Side-chain substitutions in a minibinder against the molybdopterin synthase sulfur carrier subunit

The target was the molybdopterin synthase sulfur carrier subunit from Pirellulaceae, or possibly one domain of it: MSATVSMQILLFAGVRDAAGCDVVEVTVDPPATAAMLIDAVAAQVPAAAPLIGVSRLAVDGRYVAGDHIVEPGDAELALIPPVSGG

The starting design was a 70-residue minibinder: SDLSPEDEALFEEWARVFGDPIREASRATGRSKAEVKAVWRKAFVILAKRGIFSFRKLRSVAQRLVRREL

Modelled complex:
Amino acid sequence: MSATVSMQILLFAGVRDAAGCDVVEVTVDPPATAAMLIDAVAAQVPAAAPLIGVSRLAVDGRYVAGDHIVEPGDAELALIPPVSGG
Amino acid sequence: SDLSPEDEALFEEWARVFGDPIREASRATGRSKAEVKAVWRKAFVILAKRGIFSFRKLRSVAQRLVRREL
């Protein structure tokens, strides 16, 4: 069985509301890119898939590009949708 | 300023992410959303000075400071 990695991703705002939870665990084949992780969240929360598709991944509070490789470990992963207010 | 321009912009975005908790605390304390947001900024500065950028920790520290100060 090929190796996979599991990562917990924090959810906020409309994504959190649609998922009904603050966090999801996703499983992907390494190396895990931010784009792969976002797609995995969208697969688990289809009701919010369009919003997830325009969201960004933050790694320890910093936004990363879709091709950024996310190492398994202690980093905090957060999916941040565009939010109104400004 | 106590934050870099990059960190100022980051805080402003994060405050929008936490718009619902800020509105709830404003209602619960009777203080304006601006006053509650200022306390959240204080929490962000405390963490940023320690090199800590975490949504979970910001929420925890900010909610504790709101209870203590407002």
């Amino acid at each position: 069985m090929s190796a996979t990695v599991s990562m917990q991703i924090l959810l906020f705002a409309g994504v959190r509301d649609a998922a009904g939870c603050d966090v999801v665990e996703v499983t992907v084949d390494p190396p895990a890119t931010a784009a792969m992780l976002i797609d995995a969240v969208a697969a688990q929360v289809p009701a919010a898939a369009p919003l997830i598709g325009v969201s960004r991944l933050a790694v320890d509070g910093r936004y990363v590009a879709g091709d950024h490789i996310v190492e398994p470990g202690d980093a905090e992963l957060a999916l941040i949708p565009p939010v109104s207010g400004g | 300023s106590d934050l870099s321009p990059e960190d100022e912009a980051l805080f402003e975005e994060w405050a929008r992410v936490f718009g619902d908790p800020i509105r709830e605390a404003s209602r619960a304390t009777g203080r304006s959303k601006a006053e509650v947001k200022a306390v959240w900024r204080k929490a962000f500065v405390i963490l940023a000075k320690r090199g800590i950028f975490s949504f979970r920790k910001l929420r925890s520290v900010a909610q504790r400071l709101v209870r203590r100060e407002l």

The site combined a nonpolar patch on the target (L10, F12, A78 and I80) with a loop running from D60 to Y63 and several charged residues. The binder's first helix laid V17 and F18 against the patch, while its E6 and D7 formed salt bridges with target R62 and its E13 with target R56. Binder F55 and R56, at the start of helix 3, also rested on the patch and, with the loop residue S54, hydrogen bonded to target E76.

All structures and binding changes here were computed predictions, with no measurement to confirm them. Each step was made on the best design so far, called the parent, and compared with it.

Step 1 was S54A, at the binder loop serine that hydrogen bonded to target E76. Predicted binding was weaker, and the substitution was dropped. The variant could not be placed reliably on the target, so its contacts were unknown, but alanine has no hydroxyl to offer a carboxylate, which was the likely cost.

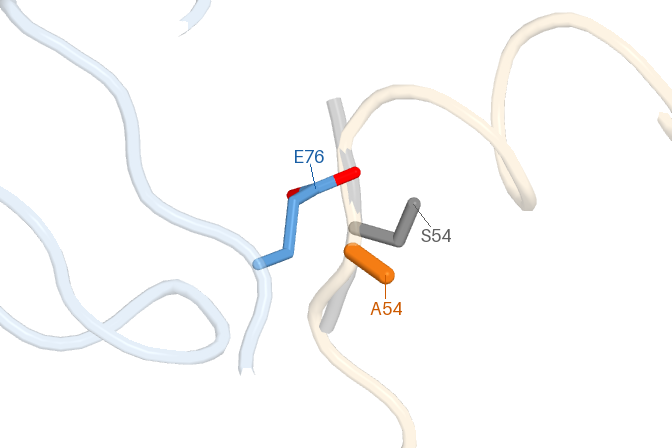
S54A beside target E76, with the old side chain in gray, the new one in orange and the target's residues in blue. Only one of the repeated predictions is pictured each time, with dashes for its possible hydrogen bonds; the text counts only contacts that most of the models share.

Step 2 made V66I in helix 3, where the valine had no consistent contact with the target. Predicted binding was essentially unchanged, so the parent stayed. Isoleucine did not engage the target either. Elsewhere, binder D7 lost its salt bridge with target R62, and binder R59 came near the similarly charged target R16, with no evident net effect.

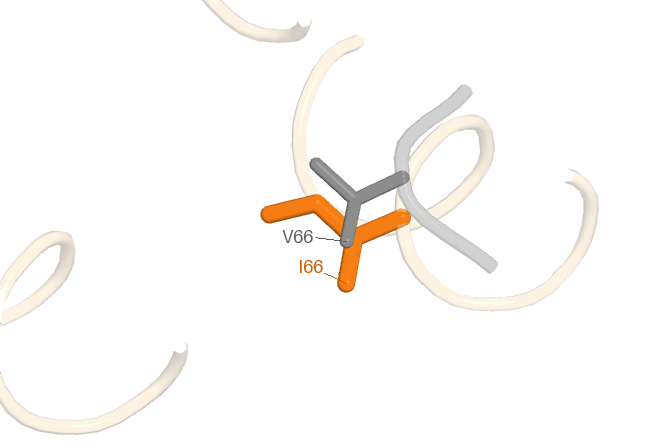
V66I, with no target residue near enough to be drawn.

In step 3, E13Y replaced the binder glutamate that paired with target R56 and both hydrogen bonded to and lay against target Y63. The result was a large predicted loss, and E13 was retained. No dependable model of the complex emerged. Tyrosine can still form hydrogen bonds, but it is neutral and bulky, so it probably made a poor partner for the arginine.

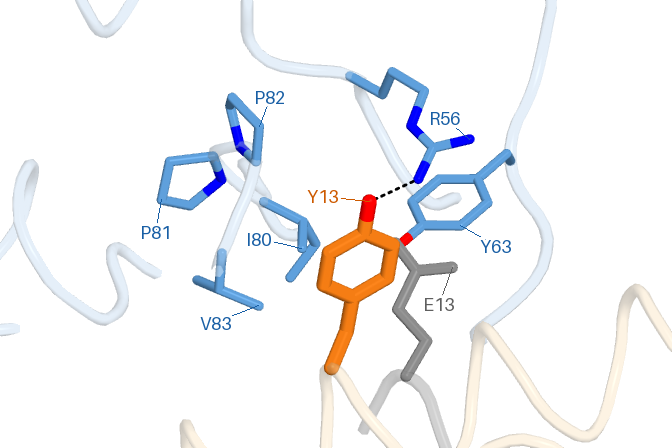
E13Y among target R56, Y63, I80 and V83.

Step 4 combined L10Y in helix 1 with F53G in the loop before helix 3. Both old residues only grazed target G61 and R62, and F53 also brushed target D60 and E76. The pair was predicted to diminish binding greatly and was discarded. The binding geometry was uncertain, and such light contacts did not explain the loss. Glycine may have loosened the loop, or tyrosine may have crowded the target, but neither was tested alone.

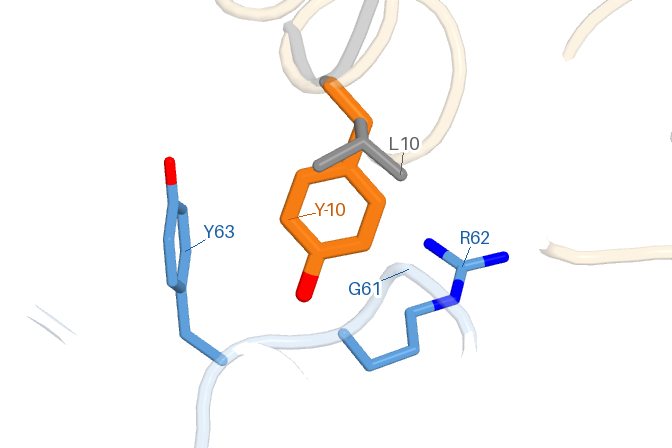
L10Y next to target G61, R62 and Y63.

Step 5 paired E6P with R56H. Binder E6 had formed a salt bridge with target R62, while binder R56 had leaned on target L10 and made a backbone hydrogen bond to target E76. Predicted binding was weaker, and neither substitution was kept. There was no trustworthy placement to inspect. Losing the acid, putting proline into a helix and shortening the side chain at position 56 were all plausible causes.

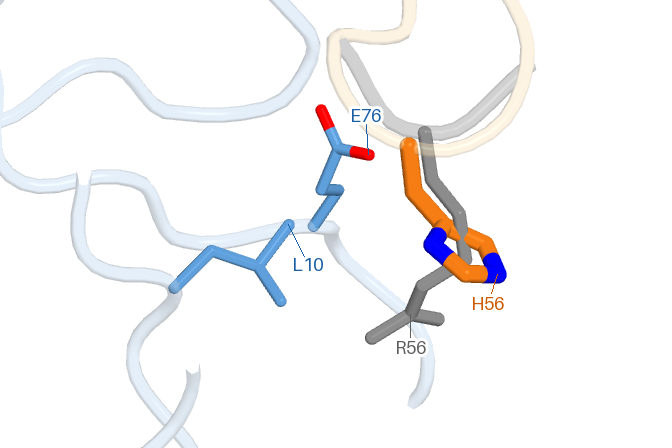
R56H on the binder, with target L10 and E76.

Step 6 tried S54E, again at the serine bonded to target E76. It gave a predicted loss, leaving the parent in place. The new contacts could not be established, though glutamate would have brought a negative charge close to another. Together with S54A, this suggested that the position favored a small hydrogen-bond donor, which neither replacement side chain supplied.

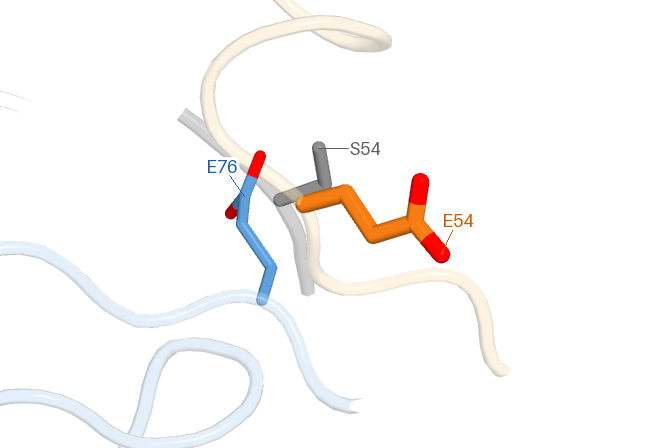
S54E alongside target E76.

Step 7 was F53P alone, at the loop phenylalanine that lightly touched target D60, G61, R62 and E76. Predicted binding was much weaker, so F53 stayed. The variant had no clear docking position, and the old contacts seemed too slight to account for that. One possibility was that F53 helped shape the loop presenting binder residues 54 to 56, and proline distorted it.

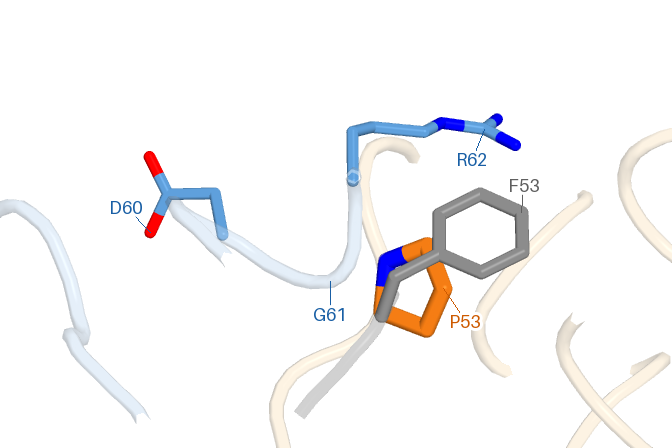
F53P near target D60, G61 and R62.

Step 8 introduced F55H. The binder phenylalanine had nestled against target F12, A78 and I80, with a backbone hydrogen bond to target E76. A large predicted loss ruled the substitution out. Although the complex could not be modelled with confidence, the chemistry offered a reason: histidine is smaller and much more polar, and probably suited those hydrocarbon neighbors poorly despite being aromatic.

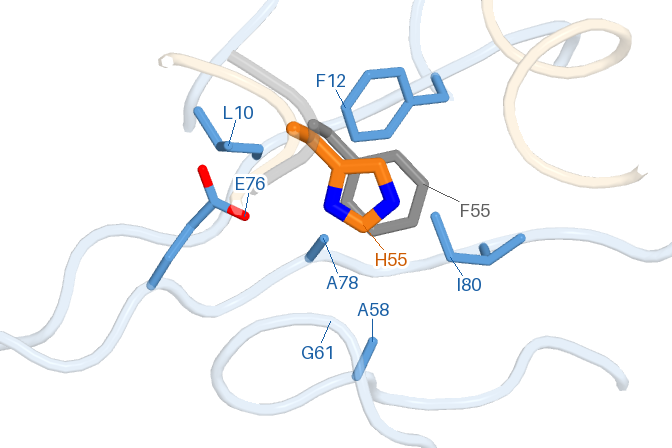
F55H with nearby target residues, including F12, E76, A78 and I80.

In step 9, W14T changed the helix 1 tryptophan that lay against target G61. This was predicted to diminish binding and was not carried forward. Threonine made no lasting contact, although binder F55 now touched G61. Glycine leaves its backbone accessible to a broad, flat ring, and threonine was presumably too short to cover it.

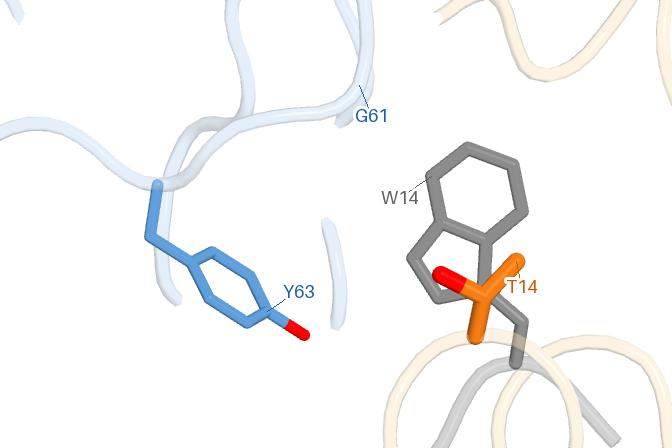
W14T opposite target G61 and Y63.

Step 10 made F55P, at the ring seated on target F12, A78 and I80. Predicted binding was weaker, and the parent was kept. No reliable arrangement of the two chains was found. Proline lacks both the aromatic ring and the backbone NH that probably bonded to target E76. Both replacements pointed to a need for a large nonpolar side chain, though the contacts did not explain why proline cost less than histidine.

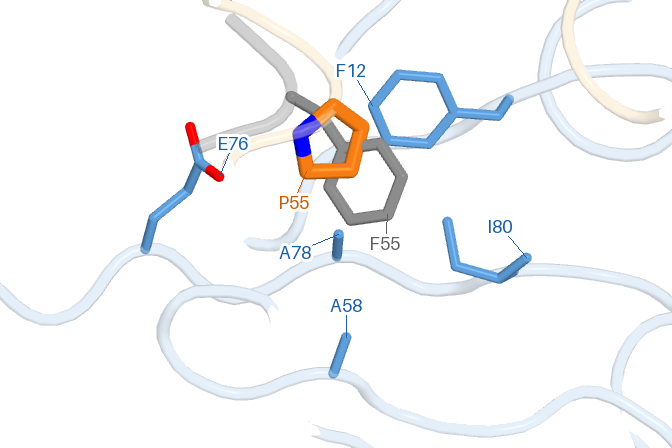
F55P with target F12, A58, E76, A78 and I80.

Step 11 brought R16L and F18I together in helix 1, where binder R16 had rested on target V83 and binder F18 on target F12. The outcome was a predicted loss, and both were dropped. Leucine still reached V83, whereas isoleucine no longer held contact with F12. That made the missing ring the likelier cause, although the pair did not isolate it.

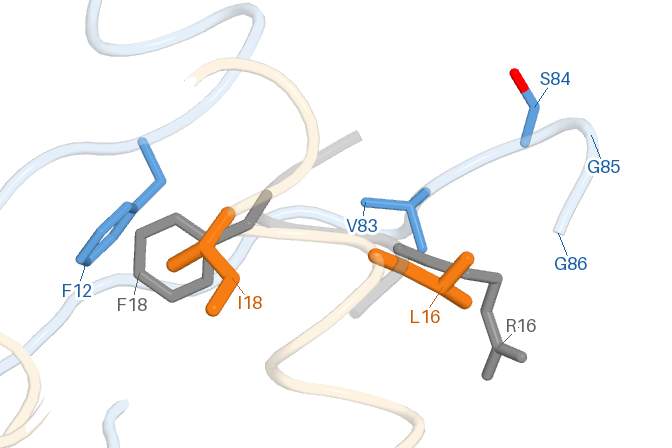
R16L and F18I on the binder, with target F12 and V83 to G86.

Step 12 was E13R, at the glutamate that engaged target R56 and Y63. Predicted binding became far weaker, and the substitution was set aside. Its contacts could not be resolved, but reversing the charge would have turned attraction to target R56 into repulsion. Since neutral tyrosine also fared badly, loss of the carboxylate was the simplest shared explanation.

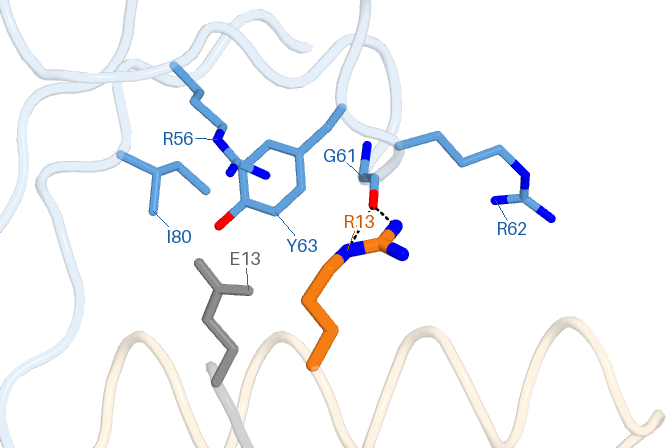
E13R near target R56, R62 and Y63.

Step 13 combined F18Y and P21Y in helix 1. Binder F18 had lain against target F12, while P21 had no regular partner on the target. Predicted binding was stronger, and the double variant became the parent. Y18 kept the contact with F12, and Y21 both hydrogen bonded to and rested against target R16. Salt bridges appeared between binder D20 and target R16 and between binder R59 and target D22, while the one from binder D7 to target R62 disappeared. The gain probably came from widening the interface, perhaps helped by removing a proline from the helix, but neither substitution could be credited alone.

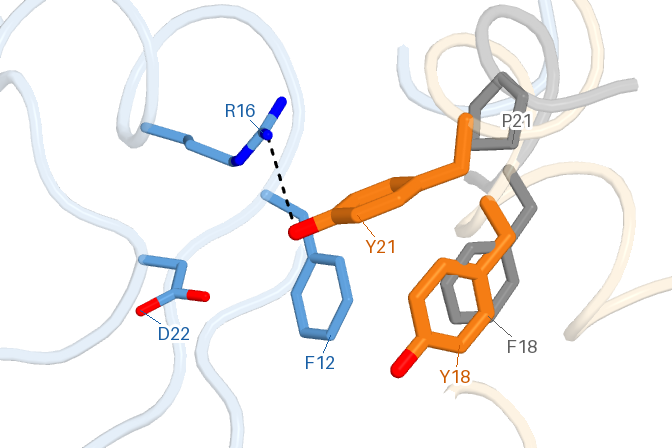
F18Y and P21Y with target F12, R16 and D22.

Step 14 made L10R, at a binder leucine that had no persistent target contact in this parent. It was predicted to boost binding and was carried forward with the two tyrosines. The arginine hydrogen bonded to the backbone of target G61, although it also sat near the positive target R62. Its long side chain apparently reached a backbone carbonyl that leucine could not use, and that bond seemed to outweigh the repulsion.

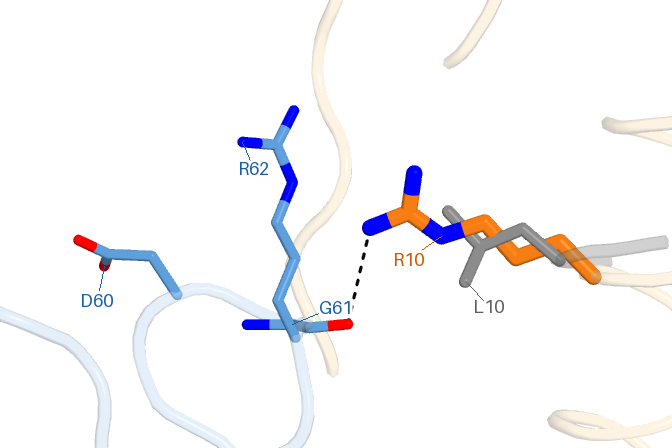
L10R on the binder, beside target D60, G61 and R62.

Step 15 paired S54I with F55N. Both old residues had hydrogen bonded to target E76, F55 through the backbone, and the ring had covered target F12, A78 and I80. The predicted loss was large, and the parent stood. The variant's own position on the target was uncertain. Removing the hydroxyl and the nonpolar ring probably repeated the problems seen earlier at these positions, in unknown proportions.

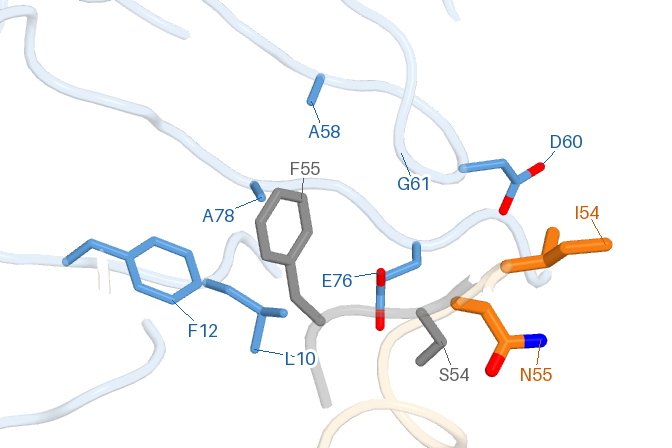
S54I and F55N, laid onto the parent's pose, with target residues including F12, E76 and A78.

Step 16 was V17I, at the helix 1 valine that sat against target F12 and I80. It brought a predicted gain, and this variant became the parent. Isoleucine touched the same residues, so no new partner explained the change. Its extra methylene probably filled the space over the nonpolar patch more snugly while preserving valine's branched shape.

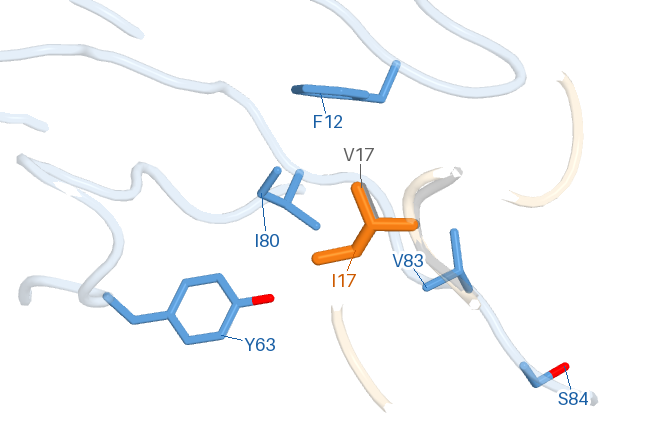
V17I among target F12, Y63, I80 and V83.

Step 17 tried Y18H, at the binder tyrosine lying on target F12. Predicted binding was weaker, so tyrosine was retained. Histidine still touched F12, and binder F55 added a contact with target G61, so the contacts alone did not account for the loss. A smaller, more polar ring may have covered F12 less well, consistent with the earlier loss of that contact with isoleucine.

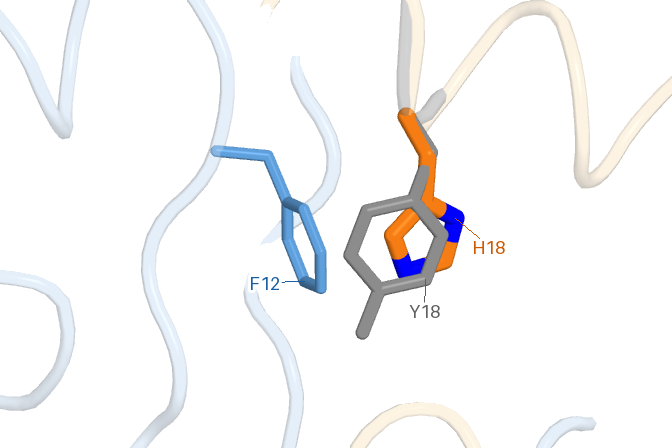
Y18H against target F12.

The best design overall came from step 16 and carried L10R, V17I, F18Y and P21Y. Its predicted binding was far stronger than that of the starting design, and its interface was modelled with confidence.

Its sequence was: SDLSPEDEARFEEWARIYGDYIREASRATGRSKAEVKAVWRKAFVILAKRGIFSFRKLRSVAQRLVRREL

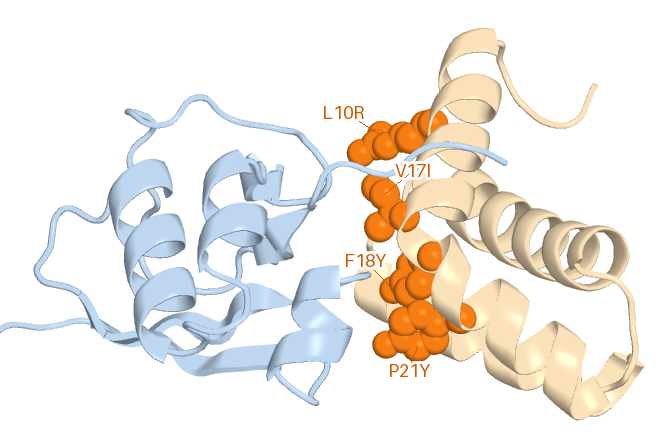
The whole final complex, with the target in pale blue, the binder in pale orange and the side chains that differ from the start as orange spheres.

At the center of this site, the predictions favored generous nonpolar coverage: binder F55 on target F12, A78 and I80, isoleucine at binder position 17, and a large aromatic ring, tyrosine or phenylalanine, at 18. At target G61 they favored tryptophan at binder position 14 and an arginine at 10 long enough to reach the backbone.

Around that center, they favored serine at binder position 54 and an intact backbone at 55 and 56 for target E76. Glutamate was preferred at binder position 13, where the final model kept the contacts with target Y63 but no longer showed the salt bridge to target R56. The best design also met target R16 with binder Y21 and D20, and target D22 with binder R59, although those contacts arrived together.

On the binder, the predictions argued against histidine in place of the rings at 18 and 55, a short side chain at 14, tyrosine or arginine at 13, removal of the hydroxyl at 54, and proline at 53 or 55.